Designing a nanobody against a DUF3240 domain-containing protein

The target is a DUF3240 domain-containing protein from a Spirochaetaceae bacterium: MDVTRTEIIANRALEEDIIERLREHGVPPLYTKVPAVHGAGSSGERHGDHVWPEENVLFLFYTDGAVARTIVDVVRSIKRQYPDTGVKLYQYQVDAIVL

The starting nanobody, numbered sequentially along its chain: QVQLVESGGGLVQAGGSLRLSCAASGRTSRTFPMGWFRQAQGKEREFVATIYVSDSSTYYTNSVKGRFTISRDDATNTVYLQMNSLKPEDTAIYYCAARVLPPRDGNSPSDIKVYWGQGTQVTVSS

Predicted complex (target, then binder):
């Protein structure tokens, strides 16, 4: 079975919205989340006079191609809704080794 | 749309403790994250502490680490800042803040907004 790895790197302010929307579109909640804190050159500073320390979140999904396409569509809609907020998505095929 | 109300400020002697509260009301179902900032007279507002709703992870500015603890009560949507071992340099107006996603049913596109409370004065005397 073909397995697609999907990586979502997003501003952590979007974390719960990403999870909620993916679940609403039938994507299983089987992911690994890695928070990362990198303060140089804040990517989330768009409005207001004060800098909130910015943090990104990394989601890793391993799914079939249909679910992977659904993830892409959901993330695209999030990016359209919050165009100034950082969201990046990468995908590639991997071998799933049966153990 | 989101209203943040701070309480618990006041006058305290150095070495003392205070607990600040921030009650969030309004459209809070999409609040991510919440935190505290402070502004001393004549200075820019600075970050103090934040807590993330999803996993309760916390971050502190270096000057308060080990003395202040941020926490959240999910049932009441209230964030607290326990301030121990207070020093005169902690004197400031303390502001609660929240990042809030606009309702998904609203006009798009939209940006994440930061909401601020009115502030509560903390004064630490020698």
């Amino acid at each position: 079975m073909d397995v697609t790895r999907t990586e979502i790197i997003a501003n952590r302010a979007l974390e719960e919205d990403i999870i909620e929307r993916l679940r609403e579109h039938g994507v299983p909640p089987l992911y690994t989340k890695v928070p990362a804190v990198h303060g140089a050159g804040s990517s989330g500073e768009r409005h207001g006079d004060h800098v909130w320390p910015e943090e990104n979140v990394l989601f890793l999904f391993y799914t079939d191609g249909a679910v992977a396409r659904t993830i892409v569509d959901v993330v695209r809609s999030i990016k359209r809704q919050y165009p100034d907020t950082g969201v990046k998505l990468y995908q590639y095929q991997v071998d799933a080794i049966v153990l | 749309q989101v209203q943040l109300v701070e309480s618990g400020g006041g006058l305290v002697q150095a070495g003392g403790s205070l607990r600040l509260s921030c009650a969030a009301s309004g459209r809070t179902s999409r609040t991510f994250p919440m935190g505290w900032f402070r502004q001393a007279q004549g200075k820019e507002r600075e970050f103090v502490a934040t807590i993330y709703v999803s996993d309760s992870s916390t971050y502190y500015t270096n000057s308060v680490k080990g003395r202040f603890t941020i926490s959240r009560d999910d049932a009441t949507n209230t964030v607290y800042l326990q301030m121990n071992s207070l020093k005169p340099e902690d004197t400031a107006i303390y502001y609660c803040a929240a990042r809030v996603l606009p309702p998904r049913d609203g006009n798009s596109p939209s940006d994440i907004k930061v909401y601020w409370g009115q502030g509560t004065q903390v004064t630490v005397s020698s």

All structures and binding effects here are computed rather than measured, and may be mistaken.

1. Binder A97 rests against target W52, L101 meets target L14, D17 and Y82, and S108 has no steady partner. Does the A97V, L101Y, S108N variant gain or lose affinity? It loses predicted affinity, so the starting design remains the incumbent, the best so far. No reliable binding geometry emerges, though the larger side chains may crowd the interface.

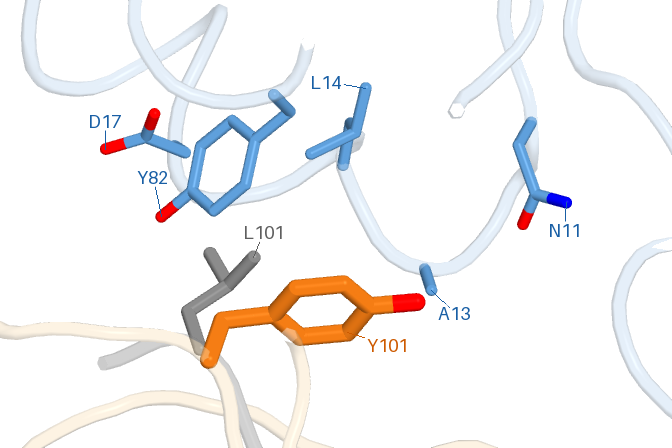
L101Y, with the old side chain gray and the new orange, near target L14, D17 and Y82 in blue. Only one of the repeated predictions is pictured each time, with dashes for its possible hydrogen bonds; some don't hold up in repeat predictions, and the text doesn't count them.

2. Binder G35 grazes target W52, Y59 lies against target V37 and E55, and S110 hydrogen-bonds to target Q81, backbone to backbone. Should G35F, Y59H and S110D go into affinity maturation? No; they are predicted to undermine binding. The variant cannot be placed with confidence, leaving the cause open.

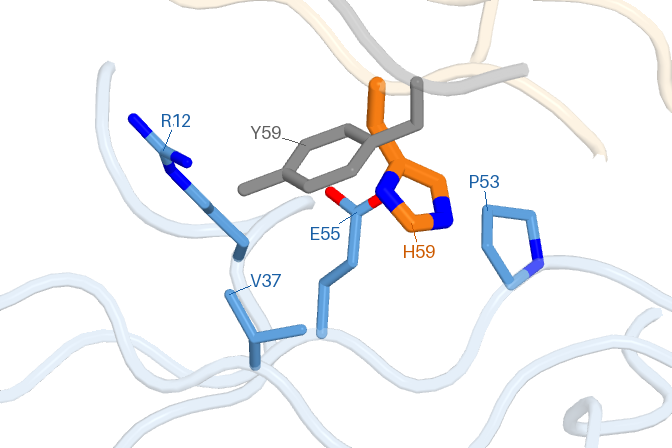
Y59H near target V37, P53 and E55.

3. Binder Y52 leans on target R12, and I112 on target A13 and T85. Would Y52V with I112V compromise the hold? Yes, the modelled hold loosens. No dependable structure shows why, but the shorter valines may fail to reach their partners.

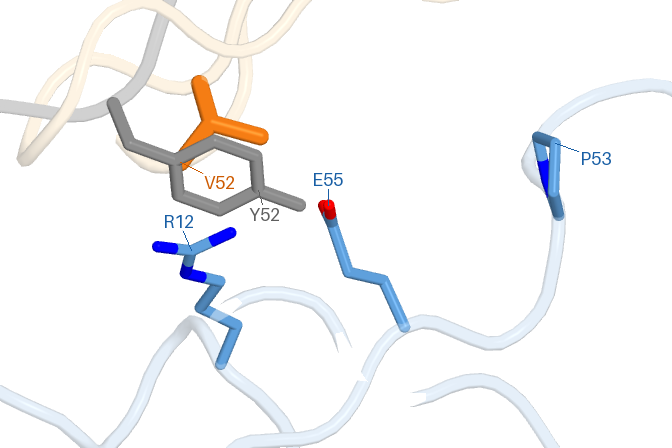
Y52V beside target R12, P53 and E55.

4. Binder Y59 contacts target V37 and E55, while V114 touches target W52. Is the Y59F, V114W variant a poorer binder than the incumbent? Yes, it is predicted to be poorer. Its placement is uncertain, so neither the missing hydroxyl nor the added bulk can be singled out.

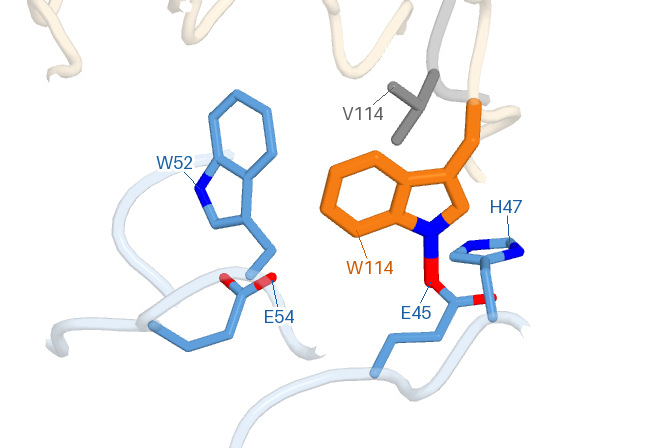
V114W near target H47, W52 and E54.

5. Binder S57 hydrogen-bonds to target R12, and S108 makes no lasting contact. How would S57N with S108E change engagement? Predicted engagement is about unchanged, and the incumbent stays. N57 bonds to target E55 instead, perhaps an even trade, while E108 remains unpartnered.

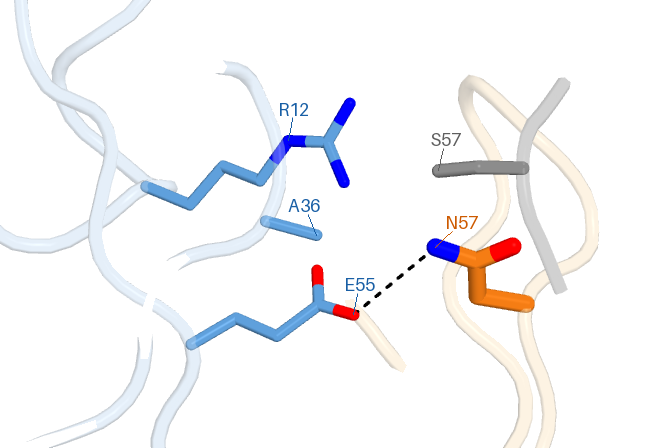
S57N with target R12, A36 and E55.

6. Binder F32 has no steady partner, P33 sits against target W52, and V53 against target E16. Does the F32Y, P33A, V53R variant gain or lose affinity? It gains predicted affinity and becomes the incumbent. Y32 settles onto target R12 and A13, R53 forms a salt bridge with target E16, and A33 only brushes target W52. Binder R30 and T50 add hydrogen bonds to target Y82 and W52, respectively. New packing and a positive charge facing an acidic helix plausibly help, though no substitution is tested alone.

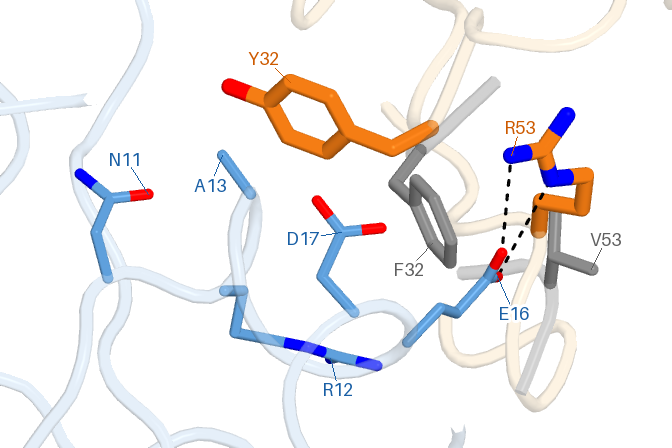
F32Y and V53R by target R12, A13 and E16.

7. Binder Y52 touches target R12 and E55, R99 lies on target W52 and pairs with target E54, and R104 meets target Q81 and the similarly charged R21. Should Y52E, R99Y and R104G go forward? No; they are predicted to undermine binding severely. No trustworthy complex results, but removing two positive charges and adding a negative one may suit this largely acidic site poorly.

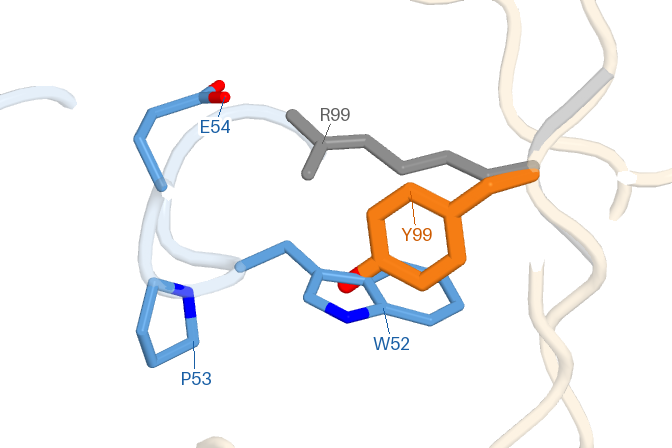
R99Y, with the variant overlaid on the earlier design's pose, near target W52, P53 and E54.

8. Binder Y32 covers target R12 and A13, and S57 hydrogen-bonds to that arginine. Would Y32M with S57D compromise the hold? Yes, the computed hold weakens. M32 keeps only target A13, while D57 forms a salt bridge with target R12. The new charge pair apparently cannot repay what is lost, possibly the ring's packing.

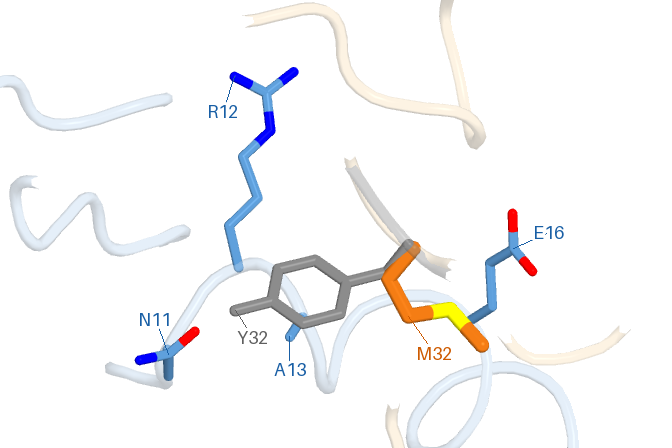
Y32M beside target R12, A13 and E16.

9. Binder R30 pairs with target D17 and hydrogen-bonds to target Y82, R53 pairs with target E16, and S57 bonds to target R12. Is the R30K, R53S, S57A variant a poorer binder? Yes, its predicted binding is poorer. K30 and S53 find no steady partners, and A57 scarcely reaches target R12. The lost polar contacts are the likely cause; lysine keeps arginine's charge but lacks its broad hydrogen-bonding head.

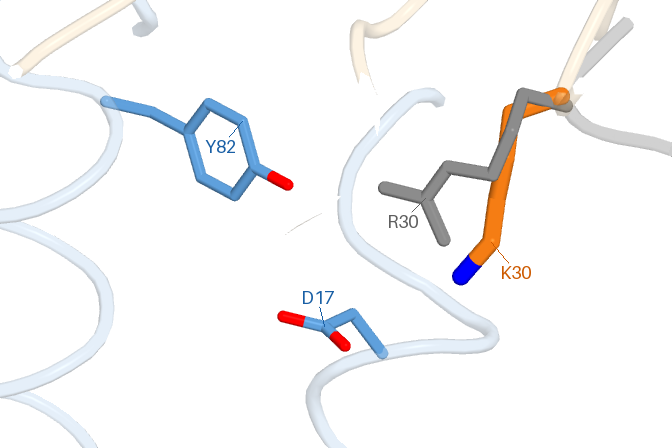
R30K with target D17 and Y82.

10. Binder T50 hydrogen-bonds to target W52, R99 flanks that ring while pairing with target E54, and P109 touches target P83. How would T50A, R99W and P109I change engagement? They weaken modelled engagement. Each new residue keeps its packing partner, but the hydrogen bond and salt bridge vanish, and binder F37 and A97 leave target W52. Extra hydrophobic bulk seems a poor replacement for a fitted, partly polar pocket.

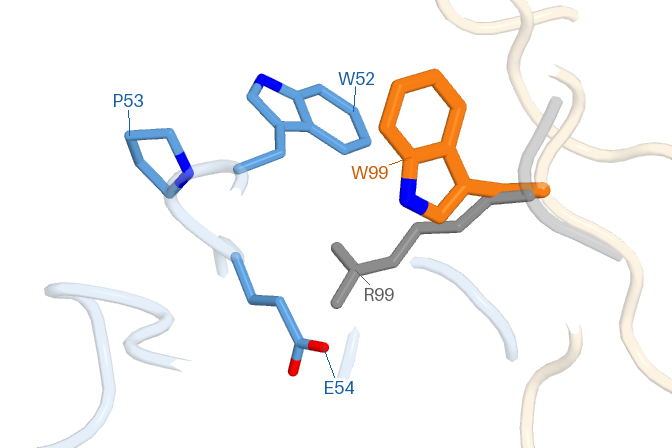
R99W near target W52, P53 and E54.

11. Binder D55 pairs with target R12 near target E15, L101 contacts target A13 and Y82, and S110 meets target Q81 and Y82. Does the D55N, L101F, S110A variant gain or lose affinity? It loses a great deal of predicted affinity. N55 gives up the salt bridge, F101 lies on target L14, D17 and Y82, and A110 preserves serine's contacts. The missing charge, the larger ring or both may be responsible.

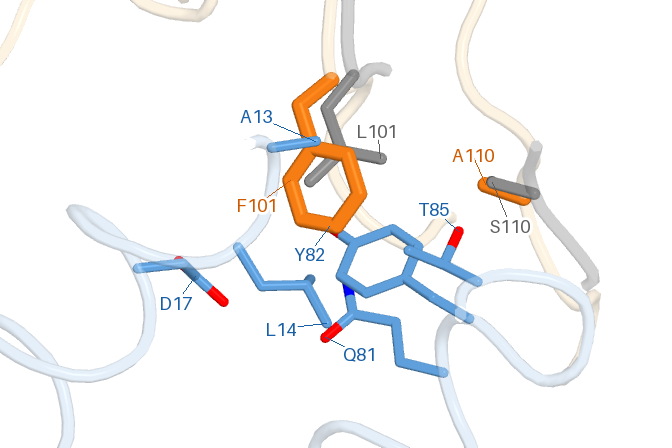
L101F and S110A among target L14, D17, Q81 and Y82.

12. Binder Y52 rests on target R12 and E55, and P102 shares a backbone hydrogen bond with target Y82. Should Y52M and P102K enter affinity maturation? They are optional; predicted binding is about the same, and the incumbent stays. M52 still covers target R12, suggesting that a long, flexible side chain can stand in for the ring. K102 only skims target Y82, but binder P103 moves against it and R104 pairs with target D84, perhaps compensating.

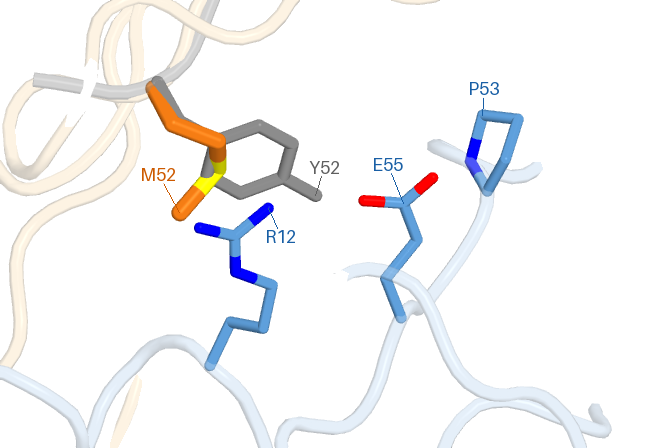
Y52M beside target R12, P53 and E55.

13. Binder Y52 again starts on target R12 and E55, and R99 on target W52 and E54. Would Y52F with R99V compromise the hold? Yes, the predicted hold is far weaker. F52 retains tyrosine's partners, while V99 touches target W52 and P53 but cannot pair with target E54. Losing the charge at 99 is a plausible cause, although phenylalanine is not cleared.

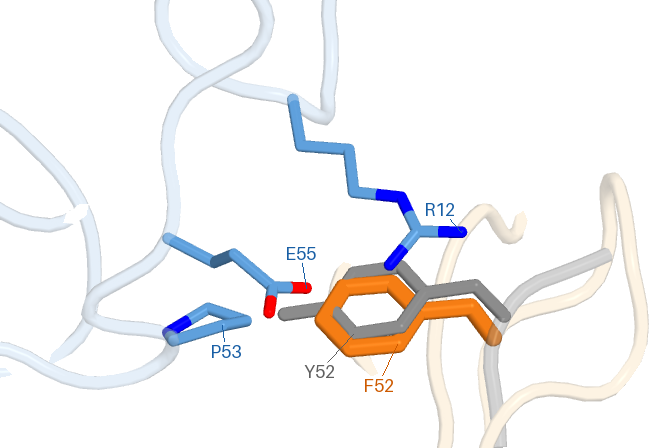
Y52F with target R12, P53 and E55.

14. Binder G35 brushes target W52, Y52 contacts target R12 and E55, and Y59 now only grazes target H38 and E55. Is the G35E, Y52H, Y59A variant a poorer binder? Yes, it is computed to be poorer. H52 hydrogen-bonds to target R12 and A59 stays marginal, but E35 finds no partner, and binder T50 and A97 lose target W52. An unpaired charge may disturb that pocket.

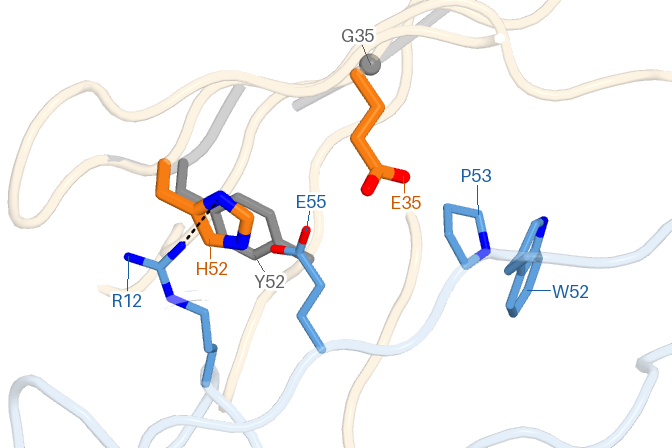
Y52H and G35E near target R12, W52 and E55.

15. Binder T50 touches and hydrogen-bonds to target W52, while I112 sits on target A13. How would T50W with I112Q change engagement? Predicted engagement weakens. W50 presses on target W52 and P53 without the bond, and Q112 keeps target A13 while bonding to target T85. Binder S54 loses target E16, so the bulk at 50 may displace CDR2, the second binding loop.

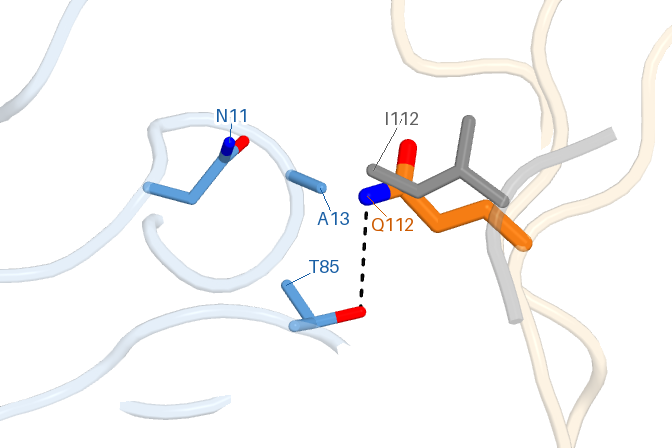
I112Q by target N11, A13 and T85.

16. Binder R99 and V114 both flank target W52, and R99 also pairs with target E54. Does the R99K, V114S variant gain or lose affinity? Neither; predicted affinity is roughly unchanged, and the incumbent stays. K99 keeps the packing without the salt bridge, and S114 drops out of contact. That bridge thus looks dispensable when a long, positive side chain remains.

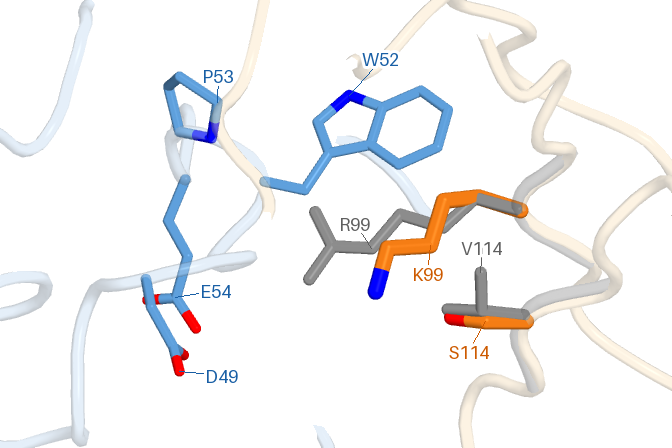
R99K and V114S around target W52 and E54.

17. Binder L101 lies against target A13 and Y82, and P102 has a backbone hydrogen bond with that tyrosine. Should L101V and P102S go forward? Yes; they are predicted to boost binding, and this variant becomes the incumbent. V101 keeps leucine's partners, while S102 hardly meets target Y82. Binder P103 now rests on that ring, and R104 takes over target P83 and Q81 from binder P109 and S110. A smaller side chain and a freer backbone may let the CDR3 loop settle better.

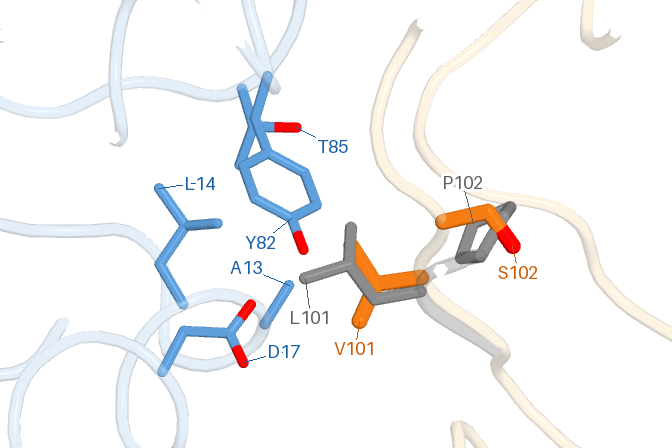
L101V and P102S near target A13, L14 and Y82.

18. Binder D105 has no steady partner, S110 grazes target D84, and D111 touches target Y82 and D84 while hydrogen-bonding to target D84 and T85. Would D105T, S110E and D111E compromise the hold? Unlikely; the predicted hold tightens, making this the incumbent. T105 and E110 make no lasting contact, E111 repeats aspartate's interactions, and binder R99 gains a hydrogen bond to the backbone of target W52. Glutamate's reach might help, but the contacts explain little of the gain.

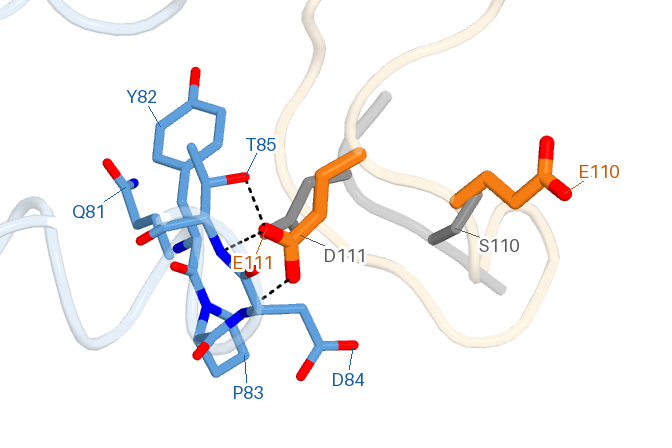
D111E and S110E by target Y82, D84 and T85.

19. Binder Y52 contacts target R12 and E55, V101 target A13 and Y82, and E111 target Y82, D84 and T85. Is the Y52F, V101P, E111D variant a poorer binder than the incumbent? Yes, it is predicted to be far poorer. F52 and D111 keep the old partners, but P101 loses target A13. Binder D55 also loses its salt bridge to target K33, and R99 its bond to target W52. Proline may distort CDR3, though these modest changes hardly explain so large a drop.

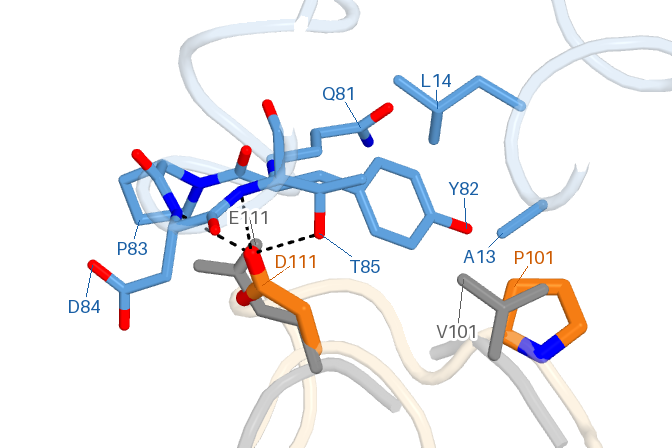
E111D and V101P among target A13, Y82, D84 and T85.

The best design is variant 18, which carries F32Y, P33A, V53R, L101V, P102S, D105T, S110E and D111E. Its interface is confidently modelled, and it is predicted to bind far better than the starting nanobody.

Its sequence: QVQLVESGGGLVQAGGSLRLSCAASGRTSRTYAMGWFRQAQGKEREFVATIYRSDSSTYYTNSVKGRFTISRDDATNTVYLQMNSLKPEDTAIYYCAARVVSPRTGNSPEEIKVYWGQGTQVTVSS

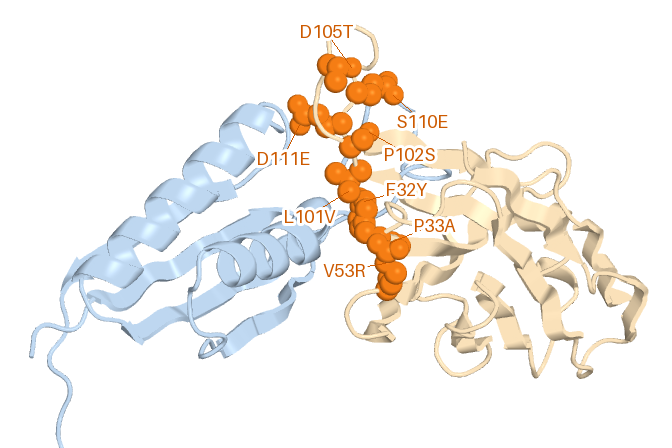
The final complex, with the target pale blue, the binder pale orange and side chains that differ from the start as orange spheres.

What, then, does this target want? Substitutions always come in groups here, so lessons about single positions are inferences. Around target W52, the predictions favor a pocket of binder F37, T50, A97 and a long, positive residue at 99, either arginine or lysine. Along the target helix from R12 to D17, they favor complementary charges, with arginines at binder 30 and 53 and aspartate at 55. Binder Y32 and Y52 cover target R12, and methionine is tolerated at 52. Near target A13 and the stretch from Q81 to T85, they favor compact V101 beside S102 in the binder, with hydrogen-bonding E111 and hydrophobic I112.

The predictions disfavor variants with bulk or charge at binder 35, alanine or tryptophan at 50, aromatics or valine at 99, and aromatics or proline at 101. Even conservative changes deserve caution, since R30K, Y52F and D55N appear only in variants with weaker predicted binding.